Client: The target is a glyoxalase from Pseudomonadota, and the site is a helix with a neighboring strand. The binder is a 74-residue minibinder.

Target sequence: MTNPITEQLGDLVIGIDHIAIAVADVDASIAHYSCALGFTLLERSEVSGDHSGMVYAVLKSGSSTVVLVQGTSPESQVSKFIAAFGTGMHHIAFAVKDLDAALSIVKETGGSVDTPVIADNGIRQAFLQRDAASGVRIELIERAEVPFSEKNVEGLFRALEAKDLY

Starting binder: GIIKLREVEHDGKKYFIAEVEDEKGNELAIAVVAVKDGKAYVVQVYRKDKELSEEEIEELIEEVEKKVEEKLKQ

Computed backbone of the complex, before any changes:
Amino acid sequence: MTNPITEQLGDLVIGIDHIAIAVADVDASIAHYSCALGFTLLERSEVSGDHSGMVYAVLKSGSSTVVLVQGTSPESQVSKFIAAFGTGMHHIAFAVKDLDAALSIVKETGGSVDTPVIADNGIRQAFLQRDAASGVRIELIERAEVPFSEKNVEGLFRALEAKDLY
Amino acid sequence: GIIKLREVEHDGKKYFIAEVEDEKGNELAIAVVAVKDGKAYVVQVYRKDKELSEEEIEELIEEVEKKVEEKLKQ
Repeated sequence: MTNPITEQLGDLVIGIDHIAIAVADVDASIAHYSCALGFTLLERSEVSGDHSGMVYAVLKSGSSTVVLVQGTSPESQVSKFIAAFGTGMHHIAFAVKDLDAALSIVKETGGSVDTPVIADNGIRQAFLQRDAASGVRIELIERAEVPFSEKNVEGLFRALEAKDLY
Repeated sequence: GIIKLREVEHDGKKYFIAEVEDEKGNELAIAVVAVKDGKAYVVQVYRKDKELSEEEIEELIEEVEKKVEEKLKQ
């Protein structure tokens, strides 16, 4: 038997940082998560790319973070996702100890990275290629305990928009 | 401040999202408002303007609840 891979992506994973859900109406979903499910609203903002934009909301309960995203026009990458797949989970973000090492392992094991590393305010993150079998995109994120910045969110949005990915 | 209300519904229950602005159009806060028995209750406030005092937030909450209750009578 050949040796198994001695270093795996899972060795770098700390846990789930957040789940992003593409929704039709972010304000209706804010009401649901905050009022019915007891999540705390931590942020509601809008970001724009070159051609479109999205509204996002960050909600937290315990150690769980949910990000709700809605496109501001049919041309938004979020609206394209919904047109292709319906509302639902857009991506899962895994917190990692060392993003550069994590991305290297992904590439060495045959995976693909869809965006450059987006870095701002002590947060570094990138999107992997969406998995055709599950329909879910994985994000890898390395962060200090700081809130998301609009620049981080905008950077990821713009990176997908630039390649017409969703 | 200026209060802009957006009525939303989920699972047959009515809520409001209140966007609170100053007279120049700068966002001050966003409030999530639940409705029960014709009364409005601000459940959460997200402060866009971090310099708002606790007293200003309390006044904002009262204004938002009154504004929603006025809209419910229409």

How do they meet?

Consultant: All structures and outcomes here come from a model's predictions, and none from an assay. The binder lays a four-stranded sheet across the site. Its R6 forms salt bridges with target D25 and D27, while its V8, H10, Y15, I17 and V43 cover the helix. Binder E19, I30, Q44, Y46 and K48 meet the target stretch from F39 to R44.

Client: Each round is compared with the baseline, the best design so far. What do binder mutations I30L, Q44K and Y46E do?

Consultant: They are predicted to diminish binding. Originally, binder I30 rests on target R44, Q44 hydrogen-bonds to the backbone of target F39 and L41, and Y46 covers target L41 through E43. The variant cannot be placed reliably, and no single mutation can be blamed.

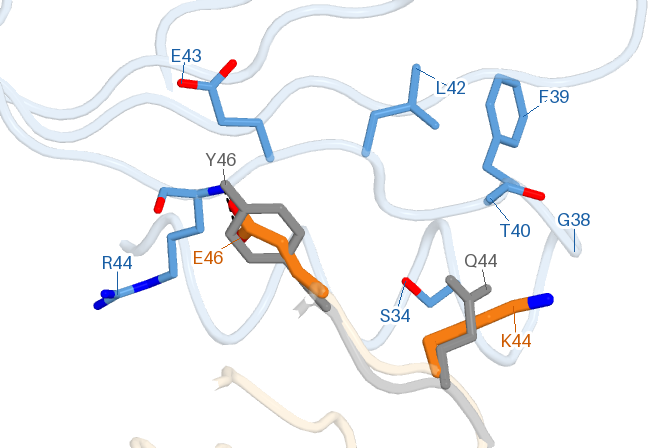
Binder Y46E and Q44K near target F39, T40, L42 and E43, with old side chains gray, new ones orange and target residues blue. In every panel, a dashed line is a polar contact in that particular model; some don't hold up in repeat predictions, and the text doesn't count them.

Client: What about H10N and E19H, on the binder's first two strands?

Consultant: That design is more likely to bind, by the model, and becomes the baseline. N10 keeps the hydrogen bond to target H32. H19 trades a salt bridge with target R44 for packing against it and a hydrogen bond to target D27. Either mutation could be responsible.

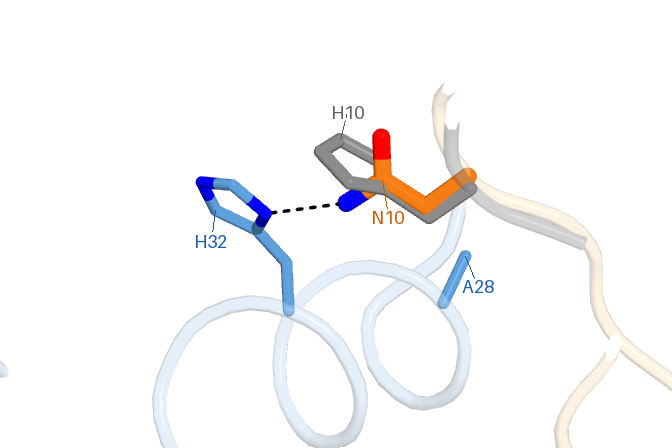
Binder H10N beside target A28 and H32.

Client: And I17Q, on the second strand?

Consultant: It is computed to be strongly unfavorable. I17 lies against target D27, and glutamine leaves the pose uncertain. The position probably needs nonpolar packing despite its charged neighbor.

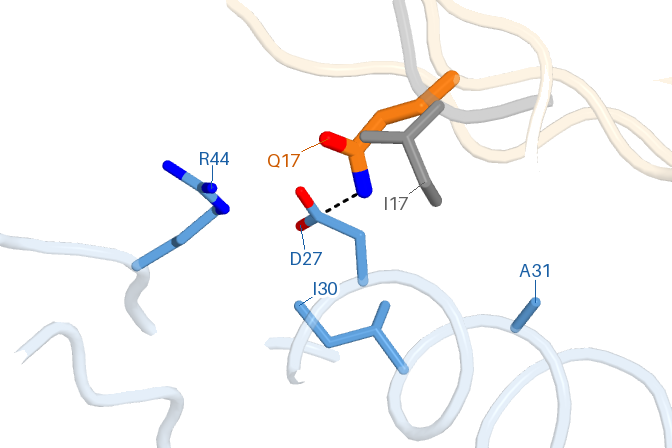
Binder I17Q near target D27, I30 and A31.

Client: How do R6T, Y15E and Q44M fare together?

Consultant: Predicted binding falls, and no dependable pose emerges. They remove the arginine pairing with target D25 and D27, the ring over target A31 and C35, and the amide bonding to the target backbone. Any of these losses could matter.

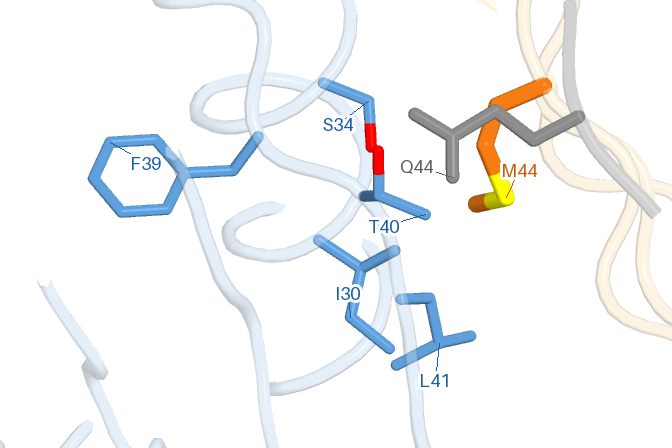
Binder Q44M near target S34, F39, T40 and L41.

Client: What does Q44L do alone?

Consultant: The model makes it less likely to bind. On the binder's fourth strand, Q44 touches target T40 and bonds to the backbone of target F39 and L41. Leucine is similar in size but its side chain cannot hydrogen-bond, which may explain the unsettled pose.

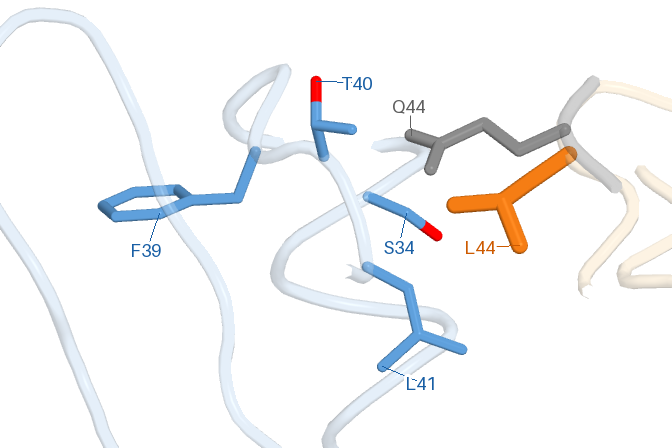
Binder Q44L beside target F39, T40 and L41.

Client: And V32I, on the third strand?

Consultant: It is predicted to boost binding greatly, and is kept. Valine only grazes the target helix, whereas isoleucine packs against target I30, S34 and L41, its extra carbon apparently filling a gap between helix and strand. Binder A34 also gains contact with target C35. Binder Q44 settles against target L41 but loses its bond to target F39.

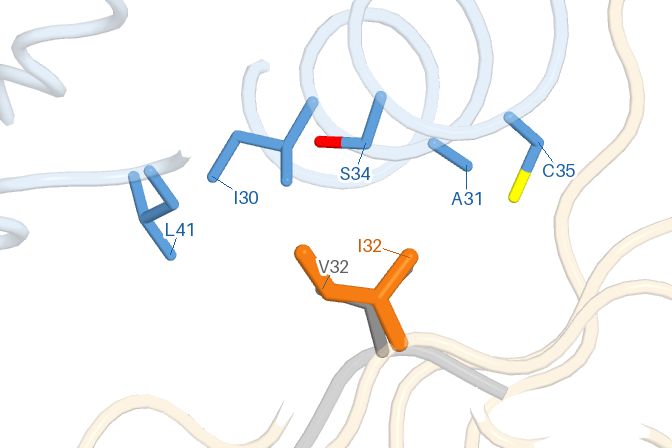
Binder V32I among target I30, S34, C35 and L41.

Client: What happens with E27H, in a binder loop?

Consultant: Predicted binding drops sharply. E27 only brushes target R44, and the variant has no trustworthy pose. So faint a contact does not explain the result.

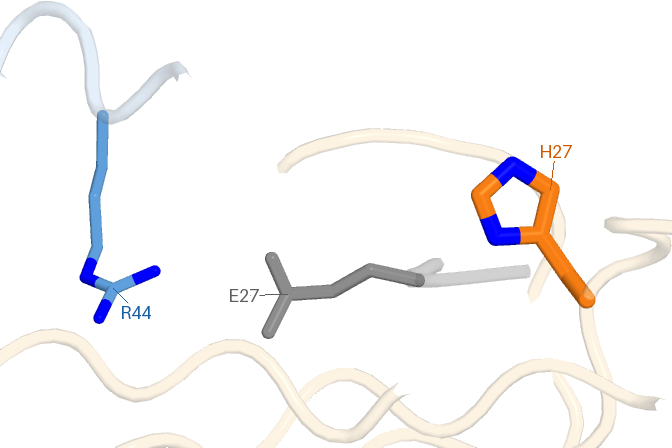
Binder E27H, laid onto the earlier design's pose, near target R44.

Client: What about Q44K by itself?

Consultant: It is far less likely to bind, by the model. Glutamine packs against target T40 and L41 and bonds to the latter's backbone, while lysine gives no clear placement. A long, charged side chain seems a poor substitute for the neutral amide.

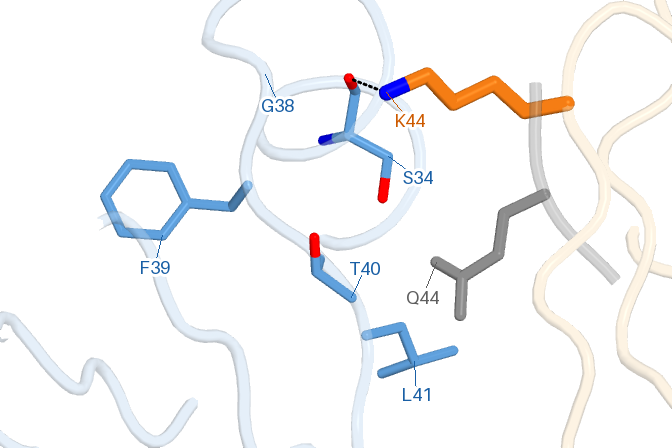
Binder Q44K near target F39, T40 and L41.

Client: And Y15I, on the second strand?

Consultant: This is computed to be unfavorable. Isoleucine still touches target A31 and C35, but binder A34 and V43 lose target C35, and binder I32 loses target S34. Although Q44 regains its bond to target F39, the larger ring may seat the surrounding sheet better.

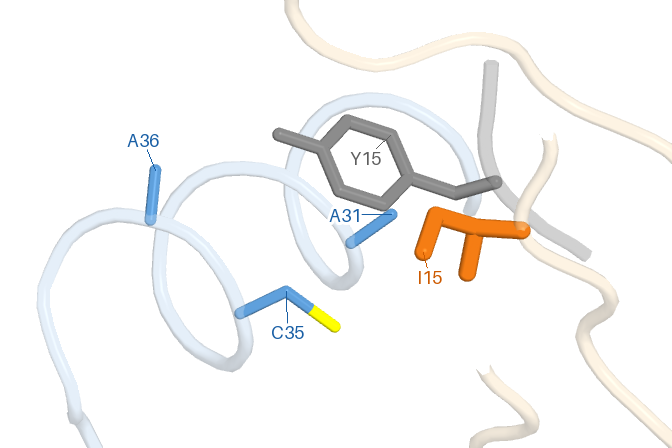
Binder Y15I beside target A31, C35 and A36.

Client: What does E56F do in the binder's helix?

Consultant: It is predicted to boost binding and joins the baseline. Neither side chain touches the target consistently, so the contacts offer no explanation.

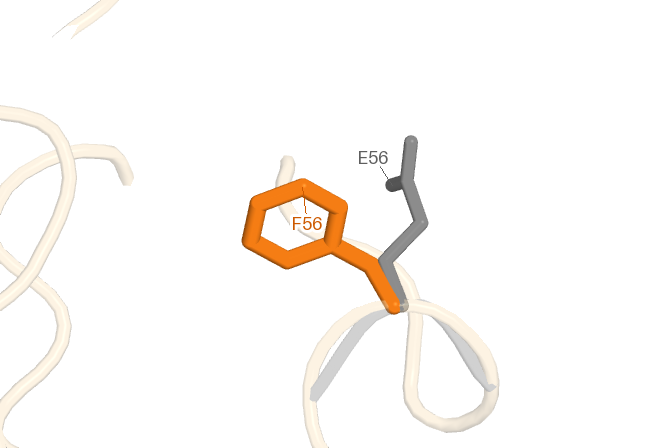
Binder E56F, with no target residue close enough to draw.

Client: How about Q44Y with Y46F?

Consultant: The pair is computed to be highly unfavorable, with no reliable pose. A bulky ring replaces the amide bonded to target L41, and the ring over target L41 through E43 loses its hydroxyl. Earlier rounds make Q44Y suspect, but the effects are not separated.

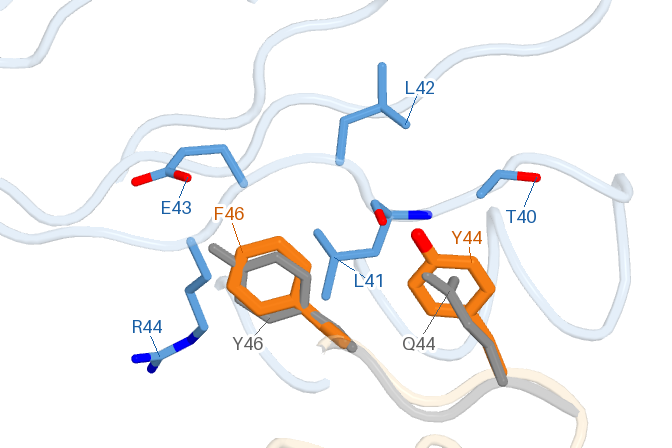
Binder Y46F and Q44Y, laid onto the earlier design's pose, along target T40 through R44.

Client: What comes of combining E27H, K36E and K48Y?

Consultant: Binding becomes more likely, by the model, and all three carry forward. Binder loop residue Y48 keeps lysine's hydrogen bond to the backbone of target R44 and adds packing against that residue. Binder H27 and E36 make no lasting target contact. The ring is a plausible contributor, though not isolated, and E27H, computed to be unfavorable alone, is tolerated in this company.

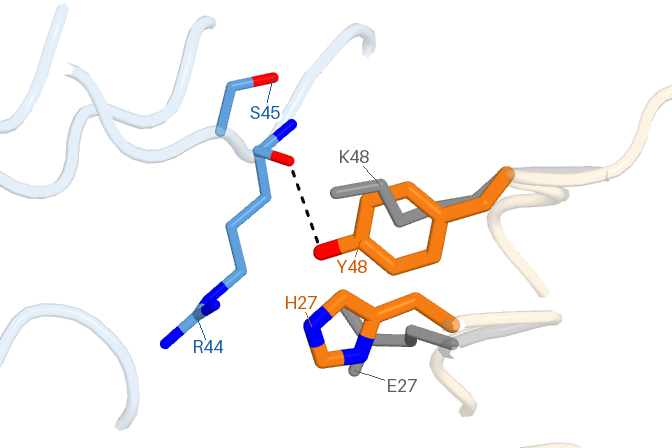
Binder K48Y and E27H with target R44 and S45.

Client: And I32A?

Consultant: It is predicted to diminish binding severely. Isoleucine's packing against target I30, S34 and L41 gives way to glancing contact with target S34 and C35. Binder Q44 shifts its packing from target L41 to T40, and Y48 stops packing against target R44. As with valine, the side chain seems too small for the space.

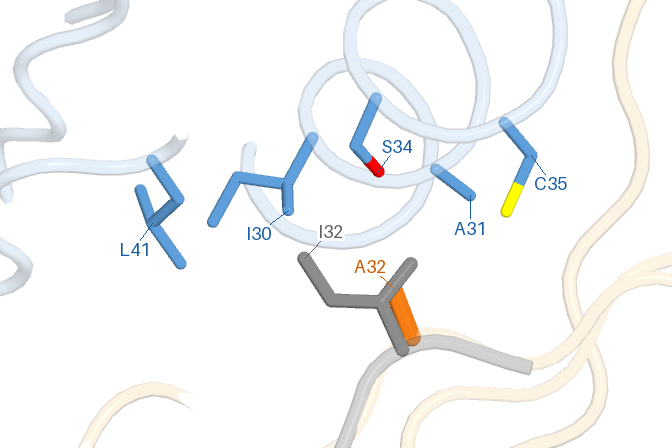
Binder I32A among target I30, S34, C35 and L41.

Client: What about R6I and N10T, on the first strand?

Consultant: The design is much less likely to bind, by the model. I6 loses the salt bridges to target D25 and D27, while T10 still rests on target H32. Binder D11 gains a hydrogen bond to that histidine, but binder H19, A34 and Y48 lose contacts. The missing charge is the likelier cause, though unproven.

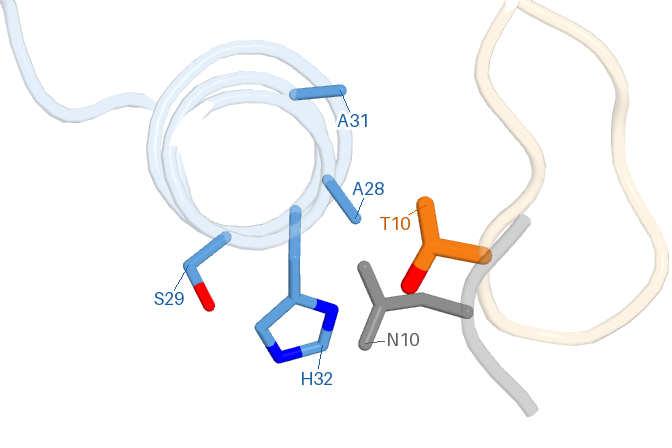
Binder N10T near target A28, A31 and H32.

Client: How does I17E fare?

Consultant: It is computed to be very unfavorable. I17 sits against target D27 and A31, and glutamate yields no convincing pose. Like glutamine, it presumably spoils nonpolar packing, and it may also repel target D27.

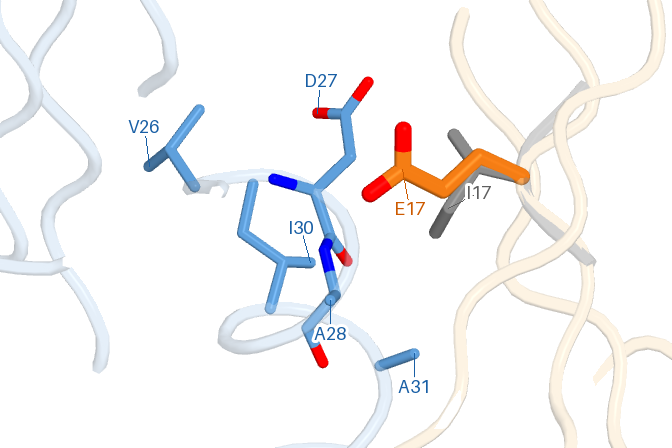
Binder I17E, laid onto the earlier design's pose, near target D27, I30 and A31.

Client: And Y15E with Y48D?

Consultant: A large loss of binding is predicted, and the placement becomes uncertain. Y15 covers target A31 and C35, and Y48 lies against target R44. Smaller, acidic side chains probably cannot replace those broad surfaces, though each mutation's share is unknown.

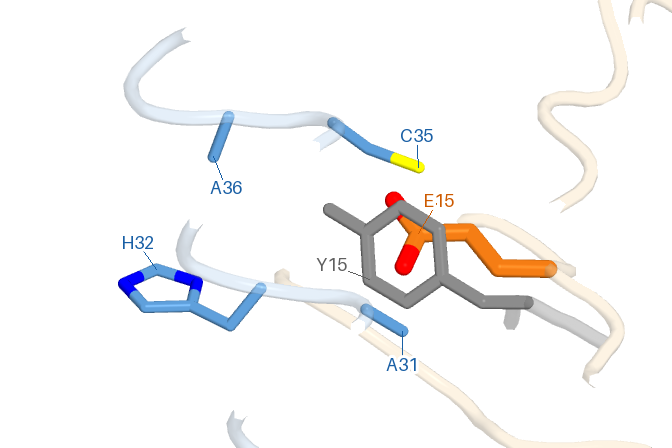
Binder Y15E beside target A31, H32 and C35.

Client: What do R6Q and Y48K do?

Consultant: Together they are predicted to diminish binding. Q6 hydrogen-bonds to target D27 but cannot form arginine's salt bridges. K48 leaves target R44 for a hydrogen bond to target S45 and a salt bridge with target E150. Binder I17 and H19 also lose target D27, and the new contacts apparently fail to compensate.

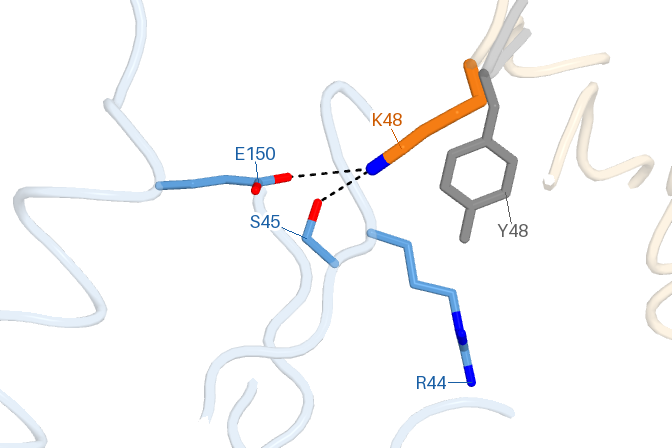
Binder Y48K with target R44, S45 and E150.

Client: What about Q44E?

Consultant: By the model, binding is far less likely. Glutamate keeps the packing and backbone bond at target L41, and adds contact with target T40 and a hydrogen bond to target S34. The contacts alone do not explain this, but partly burying a charge may be costly.

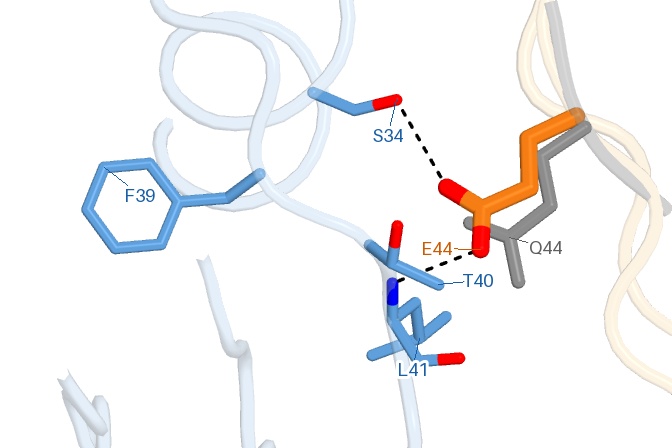
Binder Q44E near target S34, T40 and L41.

Client: And Q44K with Y46H?

Consultant: They are computed to be strongly unfavorable. Q44 and Y46 hold the target strand from L41 to E43, and their replacements give no settled pose. Q44K alone already brings a large predicted loss, so this says little about histidine.

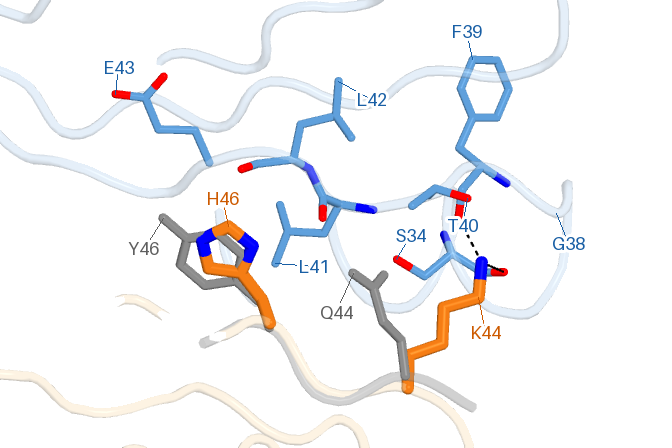
Binder Y46H and Q44K along target F39 through E43.

Client: Which design is best overall?

Consultant: The baseline carrying H10N, E19H, E27H, V32I, K36E, K48Y and E56F. It has a confidently predicted interface and is far more likely to bind than the start, by the model.

Final binder: GIIKLREVENDGKKYFIAHVEDEKGNHLAIAIVAVEDGKAYVVQVYRYDKELSEEFIEELIEEVEKKVEEKLKQ

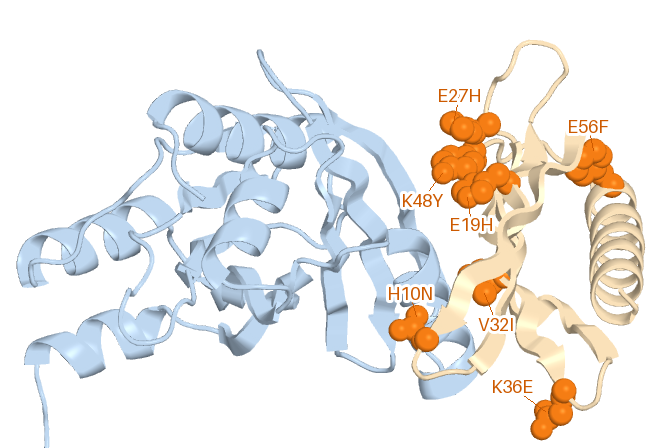
The whole final complex, with the target pale blue, the binder pale orange and side chains that differ from the start as orange spheres.

Client: So what does this target want from a binder?

Consultant: The predictions favor a well-filled nonpolar center: isoleucine at binder position 32 against target I30, S34 and L41, isoleucine at 17 against target D27 and A31, and tyrosine at 15 over target A31 and C35. At binder position 44 they favor glutamine, whose neutral amide bonds to the backbone of target L41.

Evidence for the edges comes from combined mutations and is less certain. There the favored designs have binder R6 pairing with target D25 and D27, N10 against target H32, H19 bonding to target D27, Y46 along the target strand, and Y48 against target R44.

The predictions argue against shrinking binder position 32, making 17 polar, removing the ring at 15, putting a charged or hydrophobic side chain at 44 and, more tentatively, giving up the positive charge at 6.